The target is a protein adenylyltransferase.

Target sequence: MSLYADVLEKRDDILRIAAGHGARTVRLFGSVVRGEETPESDIDLLVEFEPGRNLLDHVALVQDLENLLGRTVDVVTEGGLHWYIRDRIHREAVPL

Starting nanobody (VHH), numbered sequentially along its chain: EVQLLESGGGEVQPGGSLRLSCAASGFDFDVILLSWYRQAPGKQREWVSVIFSDGRTQYAESVKGRFTISRDNAKNTLYLQMSSLRAEDTAVYYCAKIYWSTVDEVVSLRMYWGQGTLVTVKP

All structures and changes in binding described here come from computation, not from experiment.

Q: What does D104A, in the binder's CDR3 loop, do?

A: The predicted effect is negative. Alanine removes a negative charge and the side chain's ability to accept hydrogen bonds. Neither the starting design nor this variant can be placed reliably on the target, so no particular contact explains the loss. The start remains the working design.

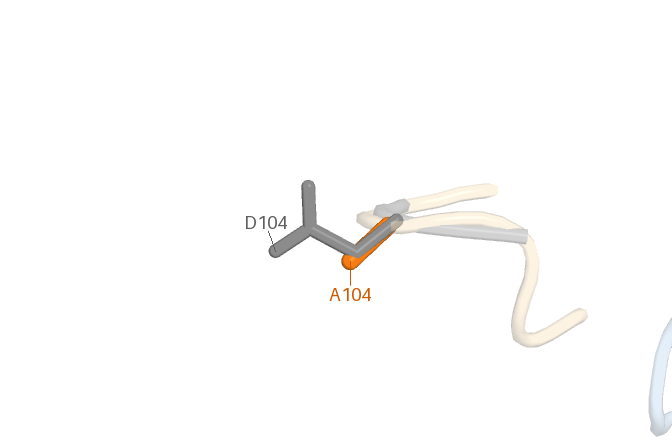
D104A, with no target residue near enough to draw; close-ups show the old side chain in gray, the new one in orange and target residues in blue. These views use one predicted model apiece and draw its polar contacts as dashes; the text goes by what most predictions agree on, which may be fewer bonds.

Q: How does L109I, further along CDR3, fare?

A: It is predicted to be deleterious and is dropped. Isoleucine matches leucine in size and hydrophobic character, but branches closer to the backbone. With the binding geometry uncertain for both, the role of that change in shape is unclear.

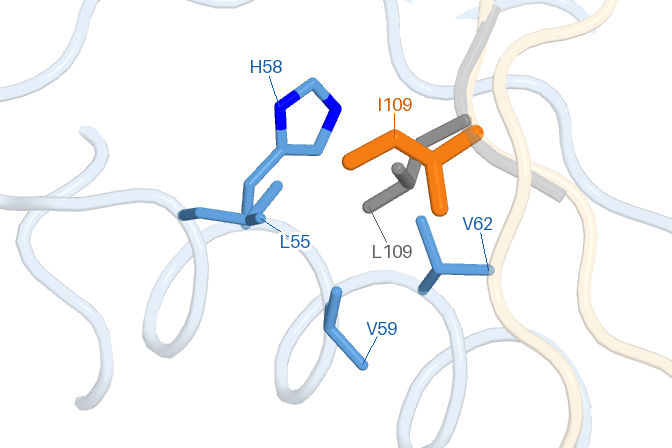
L109I, with target residues L55, H58, V59 and V62.

Q: What about the opposite exchange, I98L, near the beginning of CDR3?

A: Here too the predicted effect is negative, so the binder keeps I98. Leucine moves the branch one carbon outward while staying nonpolar. Neither model is dependable enough to say what this side chain touches.

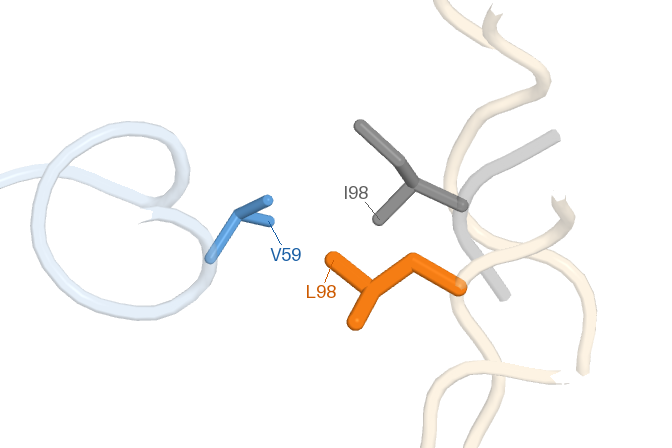
I98L, with target residue V59.

Q: What happens when L109H puts a ring into CDR3?

A: The mutation is predicted to be deleterious. Histidine replaces a hydrocarbon side chain with a flat, polar one, which generally needs hydrogen-bond partners when buried. Whether that matters here is unknown, since the binder's placement is doubtful before and after.

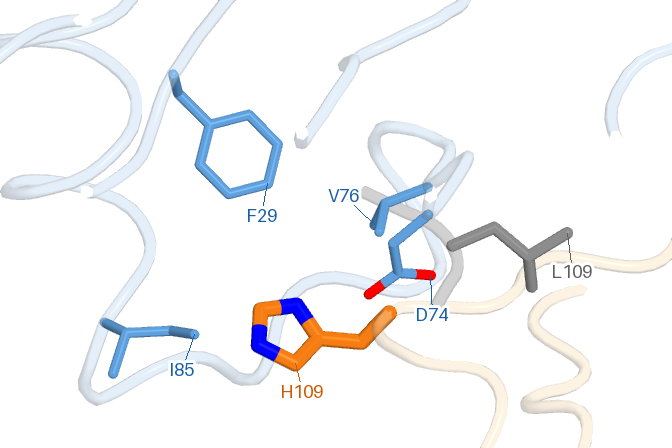
L109H, with the old binder laid onto the new pose and target residues F29, D74, V76 and I85.

Q: How does the CDR3 pair V106D+S108M compare with the working design?

A: Its predicted effect is negative, and neither mutation is kept. One adds a charge in place of a hydrophobic group, and the other trades a small hydroxyl side chain for a long nonpolar one. Their effects cannot be separated, and there are no trustworthy contacts to consult.

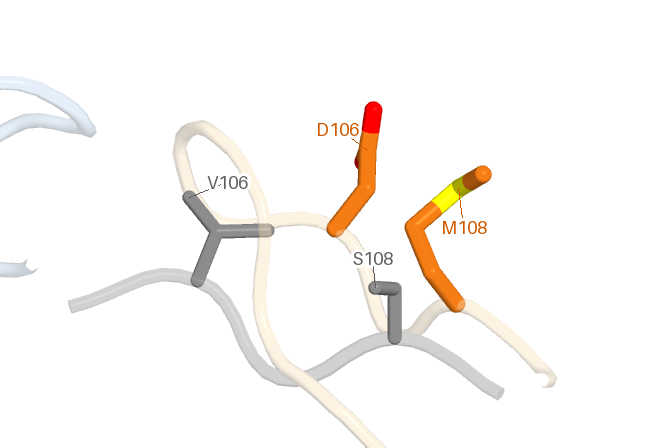
V106D+S108M, with the old binder laid onto the new pose and no target residue near enough to draw.

Q: What does R110Y do in the same loop?

A: This variant is predicted to be deleterious. Tyrosine substitutes a neutral aromatic ring for a flexible, positively charged side chain. The models do not settle where either one sits against the target, and the binder retains R110.

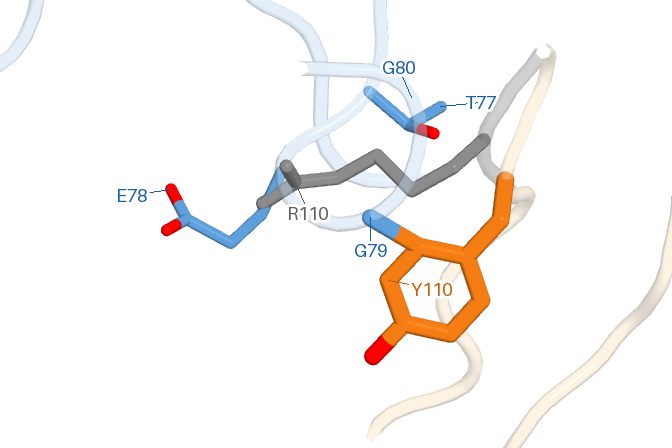
R110Y, with the old binder laid onto the new pose and target residues T77, E78, G79 and G80.

Q: What if CDR3 takes on an acidic residue through L109D?

A: The predicted effect is negative. Aspartate is short, charged and costly to remove from water, whereas leucine is readily buried. The complex is too uncertain with either residue to show whether burial is involved.

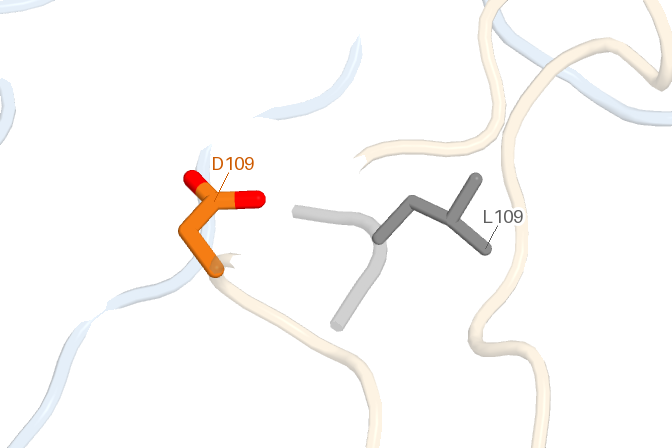
L109D, with the old binder laid onto the new pose and no target residue within drawing range.

Q: And if L109G removes that side chain altogether?

A: Glycine is also predicted to be deleterious. It gives up nonpolar surface and frees the backbone. There is still no reliable geometry, but the results for isoleucine, histidine, aspartate and glycine together suggest that both the shape and the hydrophobicity of leucine matter.

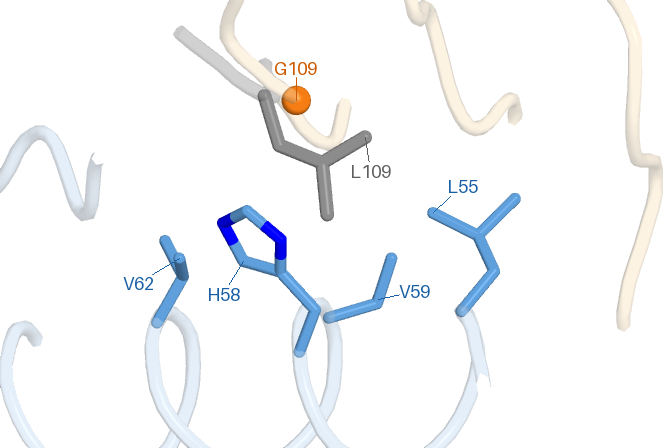
L109G, with target residues L55, H58, V59 and V62.

Q: How does the binder respond to L33R, in CDR1?

A: The predicted effect is negative, leaving the start as the working design. Arginine brings length and positive charge to a hydrophobic position. Neither version docks convincingly, so the cause stays open.

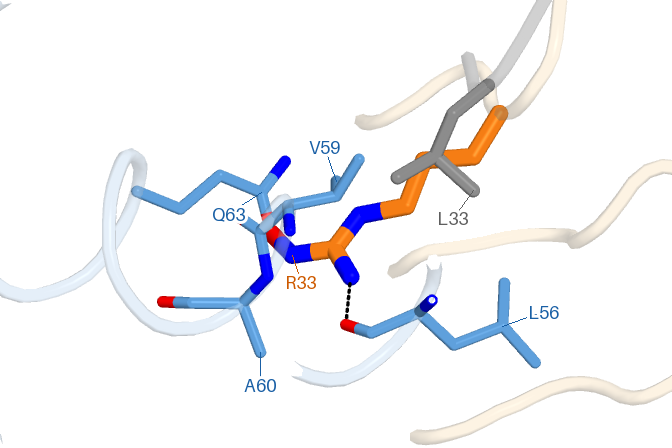
L33R, with the old binder laid onto the new pose and target residues L56, V59, A60 and Q63.

Q: What follows from V107T, in CDR3?

A: It is predicted to be beneficial, and this variant becomes the working design. Where the valine version had no dependable placement, the binder now has one: T107 rests against target G80, and their backbones share a hydrogen bond.

Threonine keeps valine's branched shape but replaces a methyl group with a hydroxyl, which may be more comfortable beside the polar backbone of a target loop. That is an inference, since the hydrogen bond itself does not use the new side chain.

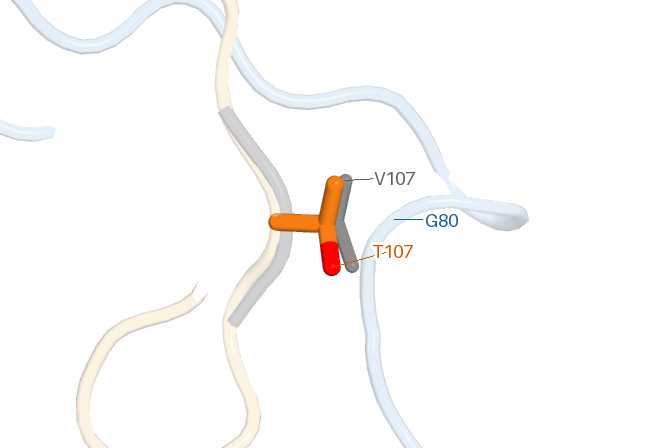
V107T, with target residue G80.

Q: With T107 in place, what does the CDR3 pair E105S+L109I do?

A: The predicted effect is negative, and both mutations are discarded. Like the glutamate before it, binder S105 lies against target H82 and I85 and makes a backbone hydrogen bond with H82. Binder I109 meets the same helical residues as leucine did, target L55, H58 and V59.

The unchanged partners do not explain the decline. L109I was unfavorable alone, so a poorer fit against the helix is plausible, but this pair does not isolate it.

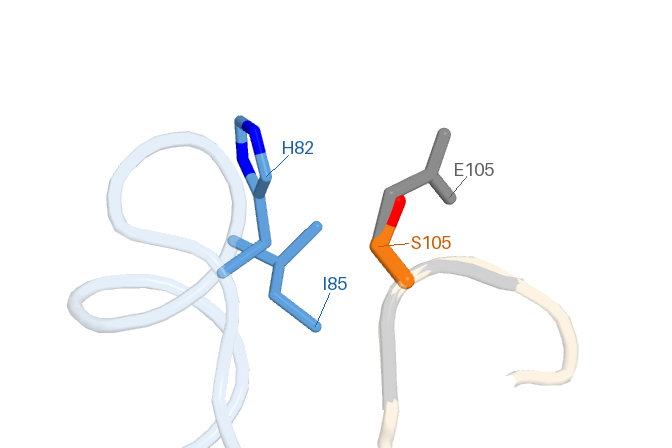
E105S, with target residues H82 and I85.

Q: How does V106F, beside T107 in CDR3, fare?

A: It is predicted to be strongly deleterious. In the working design, binder V106 nestles against target V76, on a strand, and L81, in a loop. With phenylalanine, the binder no longer has a reliable placement. Both side chains are hydrophobic, so the likely problem is a ring too large for the space that valine fills. Valine stays.

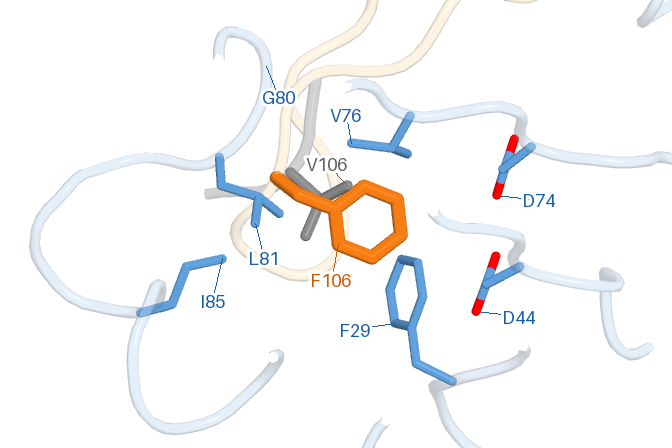
V106F, with surrounding target residues including F29, V76, L81 and I85.

Q: What happens when S108A removes a hydroxyl from CDR3?

A: The mutation is predicted to be about neutral. Binder S108 touches target D74 and forms a hydrogen bond to it, while alanine keeps the contact without the bond. That bond seems to add little overall, perhaps because water serves the aspartate about as well. The working design keeps serine.

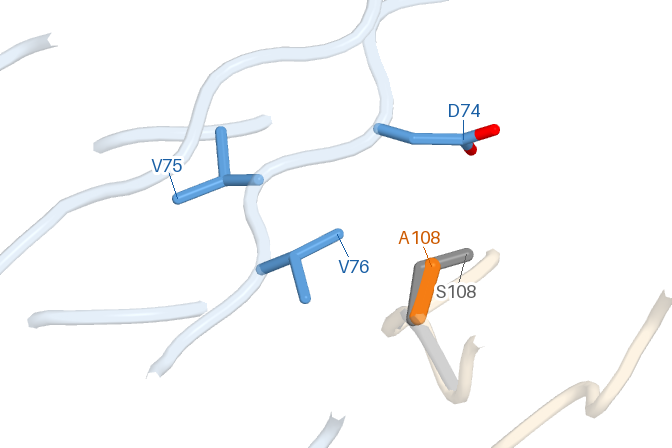
S108A, with target residues D74, V75 and V76.

Q: What comes of Q58F+E105G, which changes CDR2 and CDR3 together?

A: The predicted effect is positive, and both mutations enter the working design. Binder position 58 contacts target L56 before and after, but phenylalanine offers that leucine a nonpolar face in place of a polar amide. At binder position 105, glycine gives up the packing against target H82 and I85 while preserving the backbone hydrogen bond with H82, which needs no side chain.

The gain could come from a better hydrophobic match, from a more flexible and less charged CDR3, or from both. Neither mutation can be credited alone.

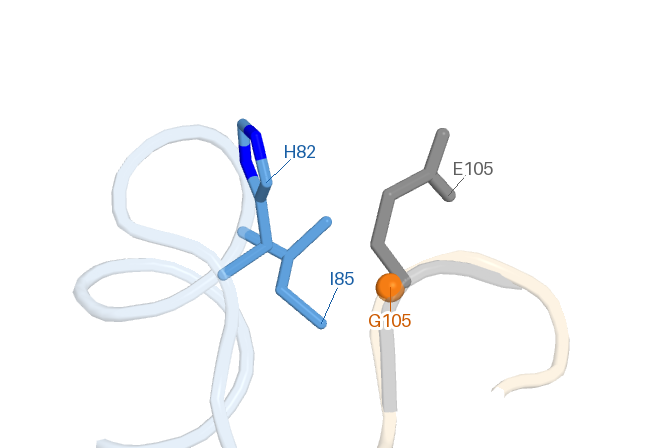
E105G, with target residues H82 and I85.

Q: What does M111F do near the end of CDR3?

A: It is predicted to be strongly beneficial and is carried forward. Binder M111 only grazes target Q63, whereas F111 settles against target V59 and V62. These valines lie about one helical turn apart and present a shared hydrophobic surface. A broad, rigid ring probably covers it more effectively than a slender, flexible methionine.

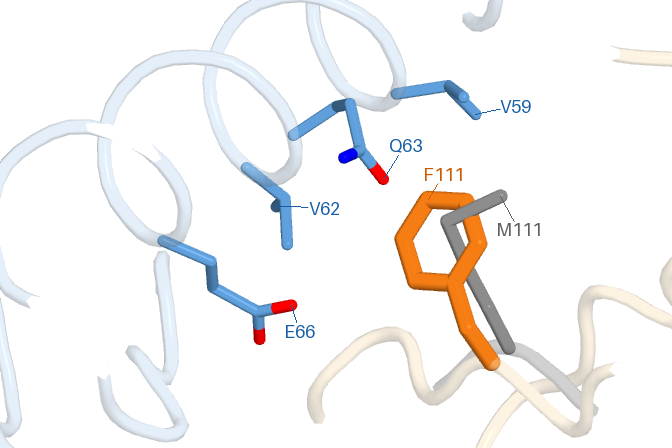
M111F, with target residues V59, V62, Q63 and E66.

Q: How does F111L compare at the same position?

A: The predicted effect is strongly negative. Leucine still reaches target V59 and V62, and binder V106 even gains a contact with target L81, so the identity of the partners does not account for the loss. Taken with the methionine result, this suggests that hydrophobicity alone is insufficient and that the size or flatness of the ring matters.

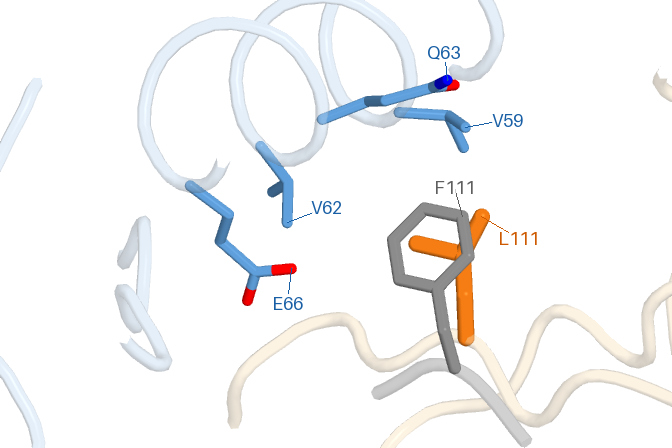
F111L, with target residues V59, V62, Q63 and E66.

Q: What about an amide there, with F111N?

A: Asparagine is predicted to be strongly deleterious, so F111 remains. Phenylalanine covers target V59 and V62, but this variant cannot be positioned with any certainty. A small polar side chain is a poor partner for two valines, consistent with the inferred preference for a large nonpolar ring.

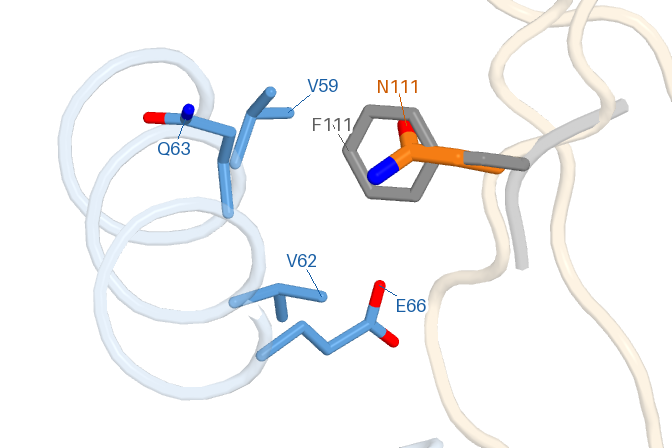
F111N, with target residues V59, V62, Q63 and E66.

Q: What happens when L33Y places an aromatic ring in CDR1?

A: The predicted effect is negative, and leucine is retained. Either residue at binder position 33 touches target L55, but with tyrosine there, binder F52 in CDR2 loses its own contact with L55. The larger side chain may disturb how the two loops share that leucine. Arginine, also longer and more polar than leucine, was unfavorable here as well.

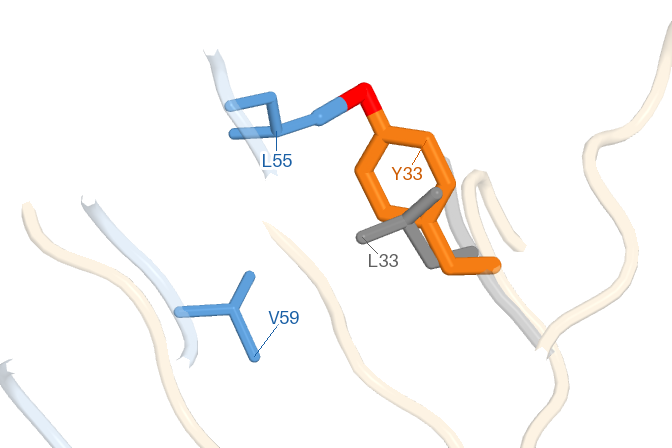
L33Y, with target residues L55 and V59.

The best design overall carries V107T+Q58F+E105G+M111F. Its predicted binding is far better than that of the start, and its modelled interface is moderately confident.

Final sequence: EVQLLESGGGEVQPGGSLRLSCAASGFDFDVILLSWYRQAPGKQREWVSVIFSDGRTFYAESVKGRFTISRDNAKNTLYLQMSSLRAEDTAVYYCAKIYWSTVDGVTSLRFYWGQGTLVTVKP

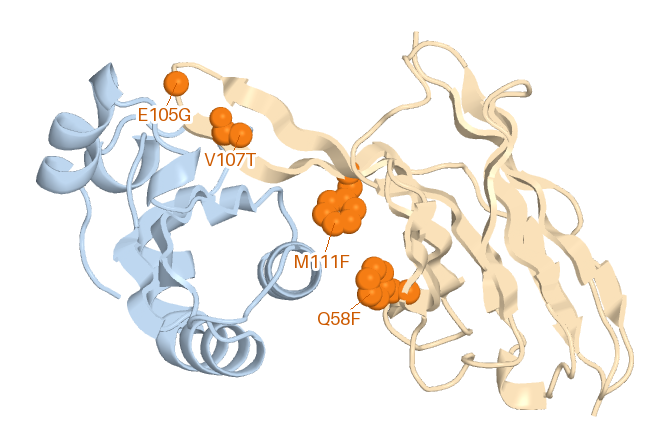
The whole final complex, with the target in pale blue, the binder in pale orange and the side chains that differ from the start as orange spheres.

Against this target, the predictions favor hydrophobic coverage of the helical surface formed by L55, L56, H58, V59 and V62. The clearest preference is for phenylalanine at binder position 111, over target V59 and V62. Leucine is preferred at binder position 109, against target L55, H58 and V59, and at position 33, against target L55. Binder I98 meets target V59 and is favored over leucine. Binder I32, F52, F58 and W100 complete this cover, while framework residues Y37 and W113 touch target Q63 and framework Q44 touches target N67, although no variant isolates their contributions.

Along the neighboring strand and loops, the predictions favor compact CDR3 residues and backbone pairing. Binder G105 and T107 make backbone hydrogen bonds with target H82 and G80, respectively, and V106 supplies a small hydrophobic group against target F29 and V76. Binder R110 forms salt bridges with target D42 and D74, which suggests keeping a positive charge there. Position 108 accepts serine or alanine about equally.

The changes to avoid, according to the predictions, are a bulky ring at binder position 106, a smaller or more flexible side chain at 111, longer polar residues at 33, and replacement of L109, even by isoleucine. D104A and R110Y are also disfavored, though without a clear structural explanation. At the hydrophobic positions, the predictions favor a specific side-chain shape as well as nonpolar chemistry.